The target was nucleoid-associated protein SR3Q1_09725.

Target sequence: MAQQGFDLNAIMKQAQMLQRSFEENKARLKQETATAQVGGGMVSATVDGEKVVKEIKIAPELVQDGDVSAIEDLVVSAINAANAEMDKKISANMSAFAGNALGGLGNLGDLGNMNDLIGKFLGGGKA

Starting binder: SNSSKSLTIKVTIKKKEDGKEVEVVLRAVIKGSSVEVDIDDAELLKRFRKAMSLDVKMDLLMALIQLLMAGEDSEIVFEKDGFKFRLVKRVN

Backbone model:
Amino acid sequence: MAQQGFDLNAIMKQAQMLQRSFEENKARLKQETATAQVGGGMVSATVDGEKVVKEIKIAPELVQDGDVSAIEDLVVSAINAANAEMDKKISANMSAFAGNALGGLGNLGDLGNMNDLIGKFLGGGKA
Amino acid sequence: SNSSKSLTIKVTIKKKEDGKEVEVVLRAVIKGSSVEVDIDDAELLKRFRKAMSLDVKMDLLMALIQLLMAGEDSEIVFEKDGFKFRLVKRVN
């Protein structure tokens, strides 16, 4: 009876599954994208999970105004806003992953607190 | 188990900036369903988090999970991309 609770093969299999799940989750996050719009939608930016800028869109009417400094400011703002949106997605993903990983082991009493802990330690604007 | 059982986690993050080592310390106390977090320099932590790559954040996450999965007091130390991390858990 007591030896069934410490099956080494089961423990090693569980650890391998956790590591595989972690790598798959990280790969998925790196491909995730976030888009933000600023200036009433005149400028948008899209970034991925590695914060690579994938796309910038600028409304033609903003270009026609000819205020290059305004365009530059809005592009910076759009990229910063898209990065903030990506941080929210990353933080939510990390909290969900930690909750699933720790809930599967049964070692902690209340898994709802993991969202708060991860958010405080790793950041992100959580709702 | 005790009804007053608690878990304390301390995370120290260090980085060299302009030849000086700066650090921020995060302390979490977990009692049942509640989590209380104290951060000694919230603005520095905010700056560190913006500088951390996804890979660094994910490694920190895995270290936190491994620390919490341990059944006893434990410590994890690692270094990545110029950040040095020390995570310490105490079970009371």

All structures and effects reported here were computed, not measured.

The first mutant was L26F+I30M, on the binder's second strand, where Leu26 lay against target Phe121 and Ile30 grazed target Leu117. Predicted binding was essentially unchanged, and the starting binder remained the working design. The new phenylalanine also reached target Leu117 and Lys120, and the methionine met Asn113, Met114 and Leu117, so broader contact alone was not enough.

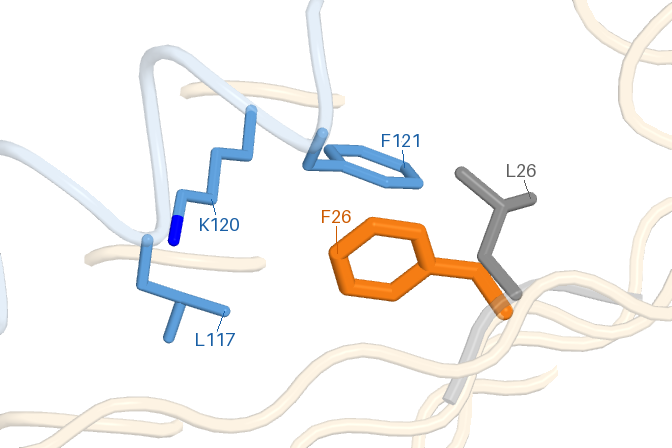
L26F beside target Leu117, Lys120 and Phe121, with the old side chain gray, the new one orange and target residues blue. These views use one predicted model apiece and draw its polar contacts as dashes; some don't hold up in repeat predictions, and the text doesn't count them.

A28I+L54N replaced a strand alanine touching target Phe121 and a second-helix leucine touching target Leu29, Lys30 and Ile90. The calculation strongly disfavored it and gave no reliable pose. Isoleucine may have crowded the target's ring, or asparagine may have been too polar for the leucine's site.

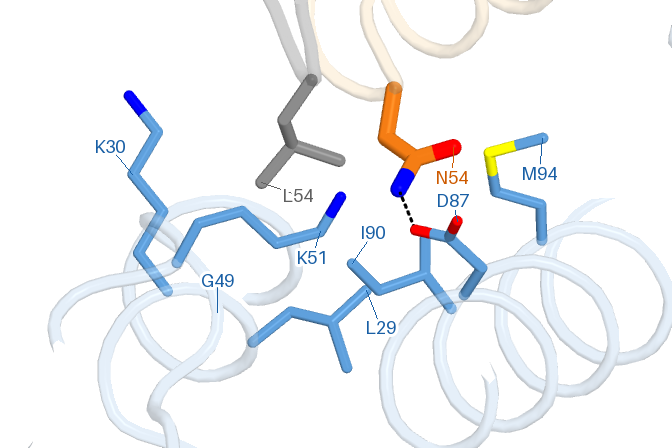
L54N near target Leu29, Lys30 and Ile90.

L60D+M62Q altered the second helix, where binder Leu60 met target Leu122 and binder Met62 met target Leu18 and Phe22. Predicted binding was much weaker, and the binder could not be placed with confidence. Burying charged or polar groups against these oily side chains was probably costly.

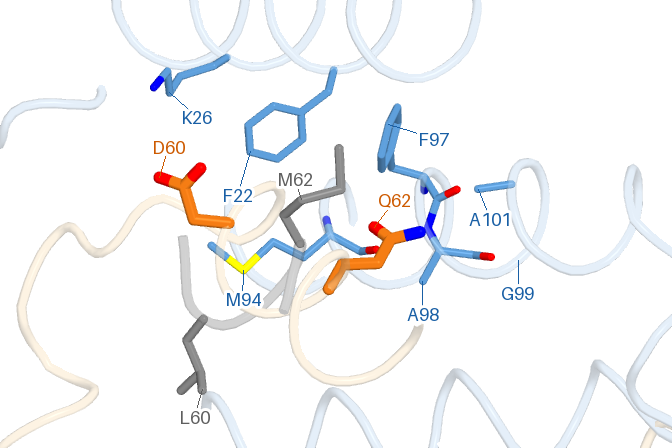
M62Q and L60D overlaid on the earlier pose, near target Phe22, Met94 and Phe97.

In L26Q+K57I, the outgoing leucine had touched target Phe121, and the lysine had sat near the like charge of target Lys51. The mutant performed about the same in silico and was not kept. Glutamine retained the ring contact and hydrogen-bonded to the target's Lys120 backbone, while isoleucine met target Met94. Both positions seemed to allow some variety.

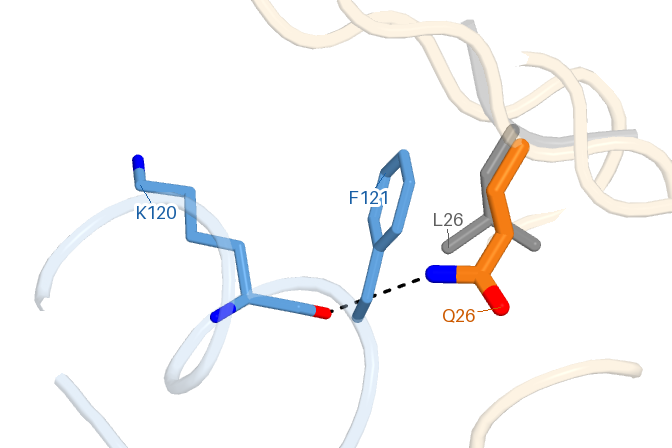
L26Q beside target Lys120 and Phe121.

G32Q+M58K changed a loop glycine whose backbone hydrogen-bonded to target Asn113, and a second-helix methionine lying among target Phe22, Lys26 and Met94. This was a far poorer predicted binder, with no dependable pose. Lysine may have buried a charge beside target Lys26, though the loop might also have needed glycine's flexibility.

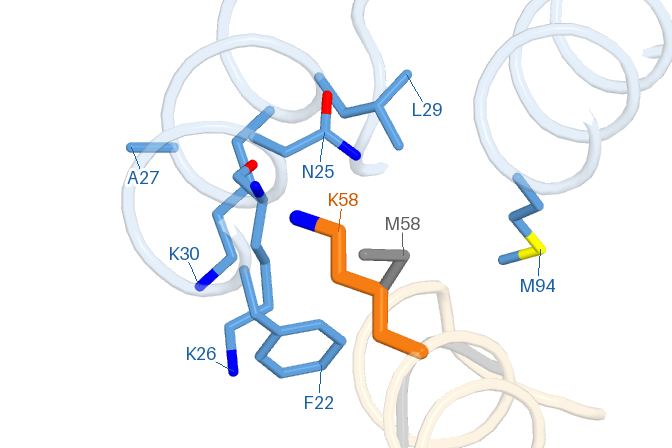
M58K overlaid on the earlier pose, among target Phe22, Lys26 and Met94.

D55M+L64R replaced two second-helix residues, an aspartate salt-bridged to target Lys26 and Lys30 and a leucine against target Phe121. It underperformed badly in silico, leaving the arrangement uncertain. Either losing the charge pairing or burying arginine could account for this.

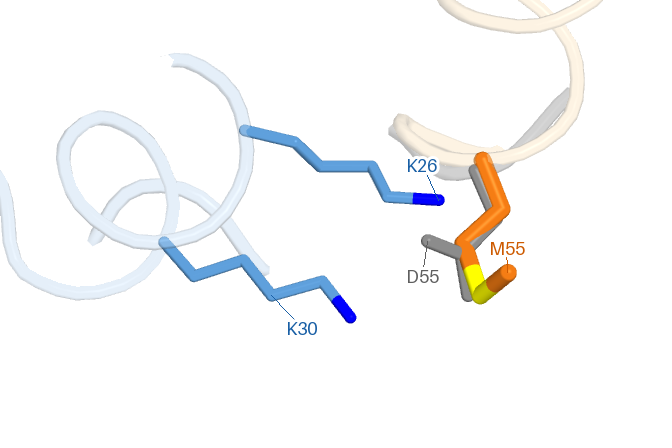
D55M overlaid on the earlier pose, beside target Lys26 and Lys30.

S33R+M58I exchanged a loop serine that brushed target Asp110 and Asn113, and the methionine contacting target Phe22, Lys26 and Met94. It was predicted to destabilize the complex greatly, and no clear pose emerged. Although hydrophobic, branched isoleucine may have lacked methionine's reach; the arginine could also have been responsible.

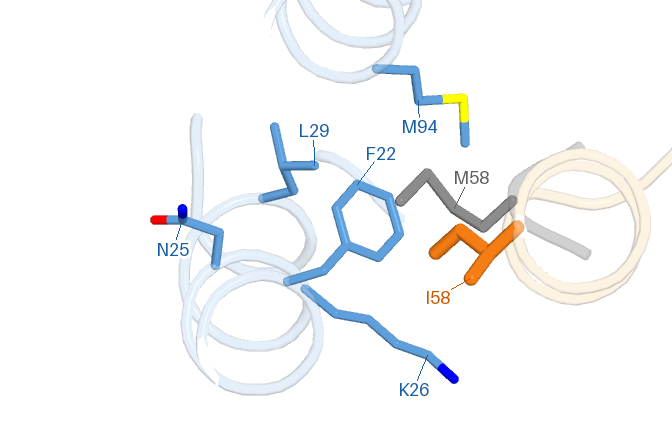
M58I among target Phe22, Lys26 and Met94.

V29L+L45Y involved a strand valine without steady target contact and a first-helix leucine skimming target Lys120 and Phe121. The calculation was indifferent, and the starting design stayed. Tyrosine rested on target Phe121 and hydrogen-bonded to its backbone, but binder Arg49 lost its bond to target Lys120, perhaps cancelling the gain.

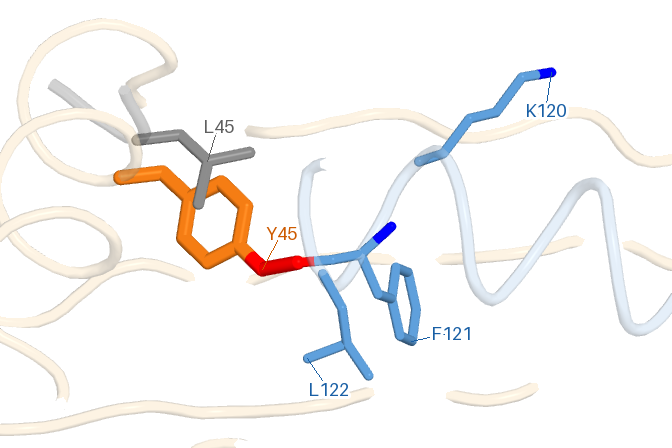
L45Y beside target Lys120, Phe121 and Leu122.

L60Y+M69L changed the leucine on target Leu122 and a methionine, further along the second helix, on target Leu18 and Leu105. Predicted binding was stronger, and this became the working design. Tyrosine lay against target Phe121 and Leu122 and hydrogen-bonded to the former's backbone, while the new leucine met target Leu102 and Leu105. Both plausibly suited these nonpolar surfaces, but their contributions could not be separated.

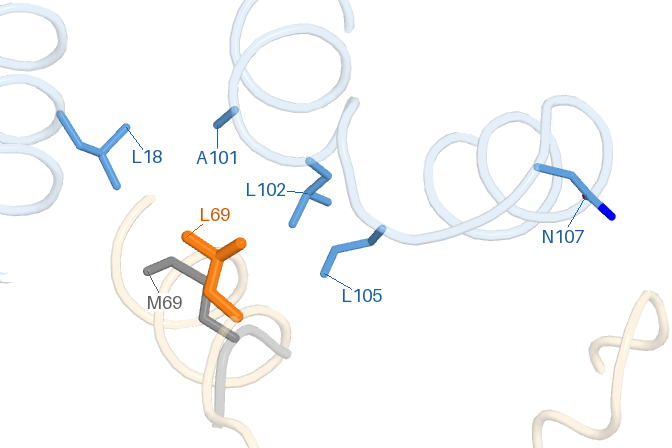
M69L near target Leu18, Leu102 and Leu105.

L7W+R27F put aromatic rings at strand positions that had only grazed target Met114 and Phe121, respectively. The mutant underperformed the working design in silico. Neither ring gained a firm contact, and binder Leu64 lost target Leu122, suggesting that the bulk disturbed existing packing.

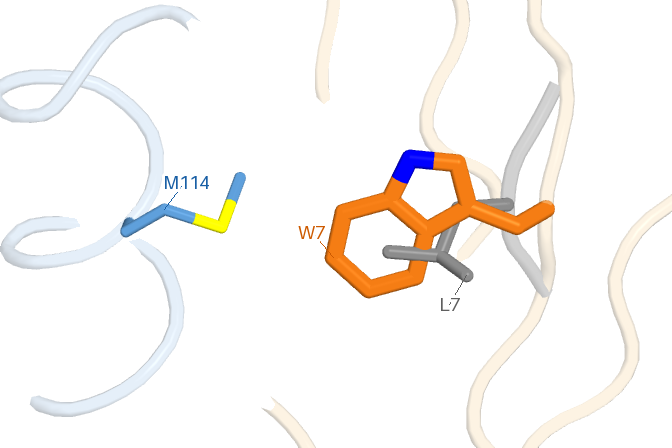
L7W with target Met114.

L54F+I65L altered the leucine on target Leu29, Lys30 and Ile90 and a second-helix isoleucine on target Phe97, Ala98 and Ala101. It was heavily disfavored by the calculation. Phenylalanine left target Ile90 and reached Gly49 and Glu50, while the new leucine traded target Ala101 for Leu102. Binder Asp55 lost its salt bridge to target Lys30 and approached the negative Glu50, so altered shape may have spoiled nearby charge pairing.

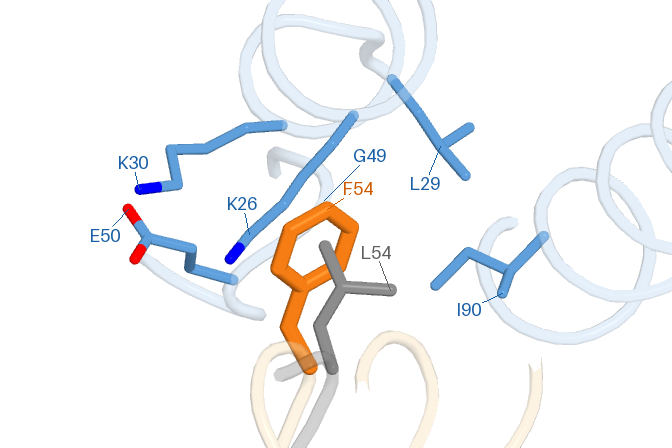
L54F among target Leu29, Lys30, Glu50 and Ile90.

A28G+L45Y changed the alanine against target Phe121 and the leucine then brushing target Lys120 and Gly123. This better predicted binder became the working design. Tyrosine hydrogen-bonded to the target's Phe121 backbone, a bond binder Tyr60 gave up, and touched target Gly124. Glycine made little contact, but binder Val35 gained a backbone hydrogen bond to target Lys120. Since L45Y had brought no gain earlier, glycine may have let the sheet settle closer, although the background also differed.

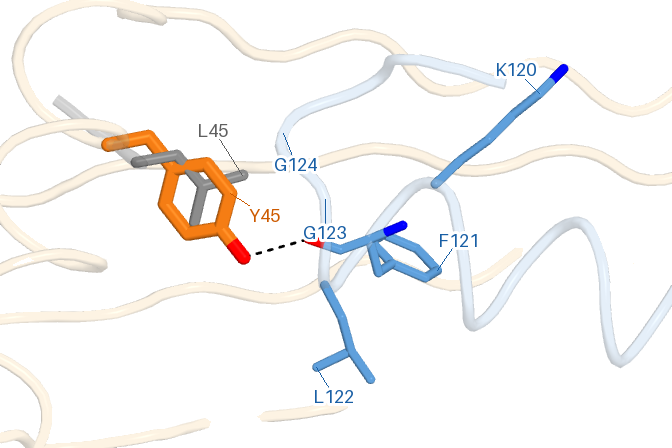
L45Y beside target Phe121, Gly123 and Gly124.

I39T+Y45F replaced a third-strand isoleucine on target Gly124 and removed the hydroxyl from the tyrosine bonded to target Phe121. Predicted binding held level, and neither change was kept. Both positions lost contact, but binder Tyr60 regained its hydrogen bond to target Phe121, suggesting that the tyrosines could substitute for each other.

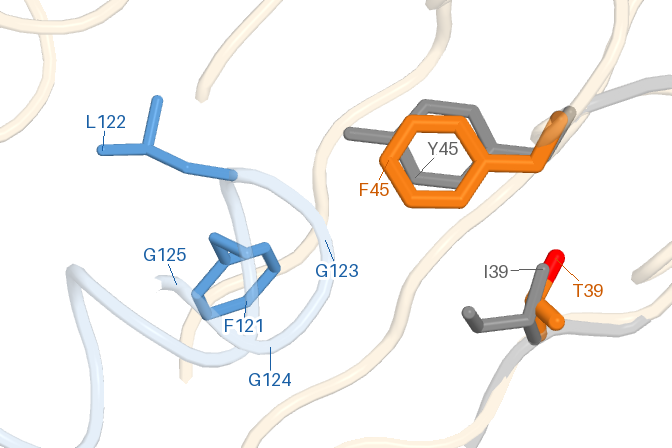
Y45F and I39T near target Phe121, Leu122 and Gly124.

K57T+M58E changed neighbors that both touched target Met94, the methionine also meeting Phe22 and Lys26. Predicted binding was far weaker, without a trustworthy pose. Glutamate probably suited this largely nonpolar site poorly. Every replacement of binder Met58 had fared badly, though always alongside another change.

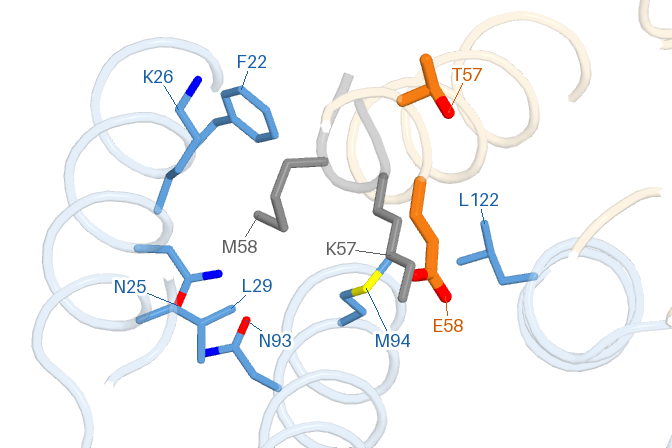
M58E and K57T overlaid on the earlier pose, near target Phe22, Lys26 and Met94.

L7I+L26F exchanged strand leucines, the first skimming target Leu117 and the second resting on target Phe121. The calculation disfavored the pair. Isoleucine made little contact and phenylalanine added target Lys120, but binder Val35 lost its bond to that residue and binder Val37 left target Phe121. The ring, tolerated earlier, may have fitted this packing less well.

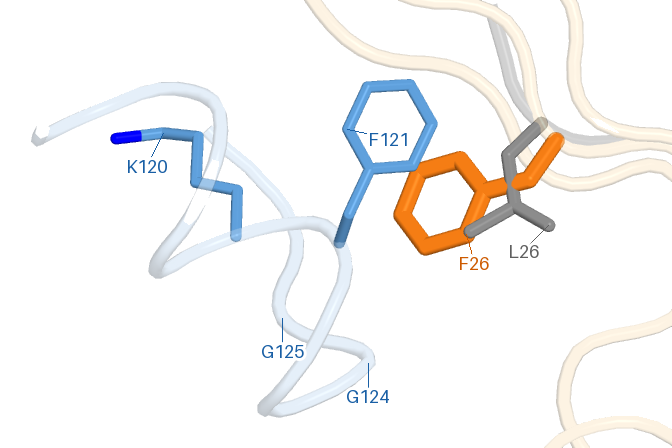
L26F beside target Lys120 and Phe121.

L61F+L69V altered second-helix leucines, one on target Met94 and Leu122, the other on target Leu102 and Leu105. The mutant was a much poorer predicted binder and adopted a different pose. Phenylalanine met target Leu18, Ile118 and Phe121, among others, while valine moved to target Leu8 and Met12. Enlarging one side chain and shortening another probably upset the helix's fit.

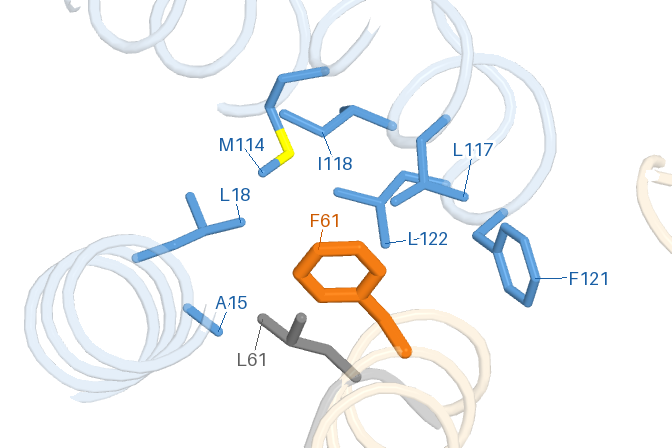
L61F near target Leu18, Ile118 and Phe121, with the old binder overlaid on the new pose.

I30H+Y60K replaced the isoleucine now against target Asn113, Met114 and Leu117, and the tyrosine on target Leu122. Severe destabilization of the complex was predicted, with no settled arrangement. Both changes brought polar groups to mostly hydrophobic surfaces, a likely penalty.

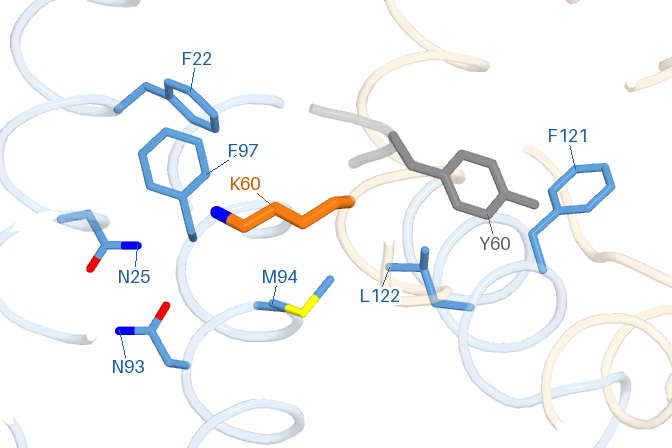
Y60K overlaid on the earlier pose, near target Phe121 and Leu122.

I30V+M62V shortened that isoleucine on target Asn113, Met114 and Leu117, and the methionine on target Leu18 and Phe22. It underperformed by a wide margin in silico, and its placement was uncertain. Valine preserved hydrophobicity but perhaps lacked reach, and it is also a poorer helix former than methionine.

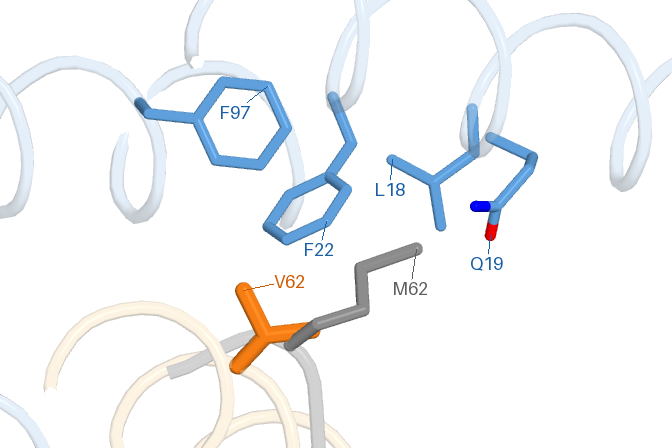
M62V beside target Leu18 and Phe22.

The best design overall carried A28G+L45Y+L60Y+M69L and was a far better predicted binder than the start.

Final binder: SNSSKSLTIKVTIKKKEDGKEVEVVLRGVIKGSSVEVDIDDAELYKRFRKAMSLDVKMDYLMALIQLLLAGEDSEIVFEKDGFKFRLVKRVN

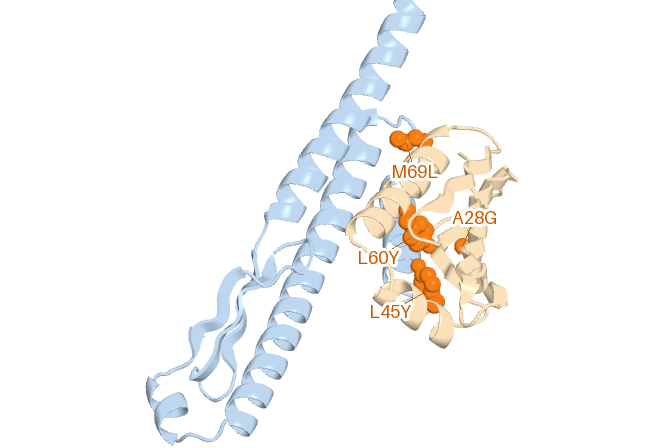
The final complex, with the target pale blue, the binder pale orange and the changed side chains as orange spheres.

The predictions favored a binder whose second helix presented closely fitting hydrophobic side chains: Leu54, Leu61, Leu64, Ile65, Leu68 and Leu69, with long, flexible methionines at 58 and 62. Beside them, an acidic residue at 55 paired with target Lys26 and Lys30. On the binder's sheet, they favored nonpolar Leu26, Ile30, Val35 and Val37 against the target stretch from Asn113 to Phe121, with a very small residue at 28. A tyrosine at binder position 45 or 60 supplied a hydrogen bond to the target's Phe121 backbone.

Because changes came in pairs, these preferences remained inferences. The calculations argued against polar or charged groups in the hydrophobic face, shorter branched replacements for its central methionines, and aromatic bulk at binder positions 54 and 61.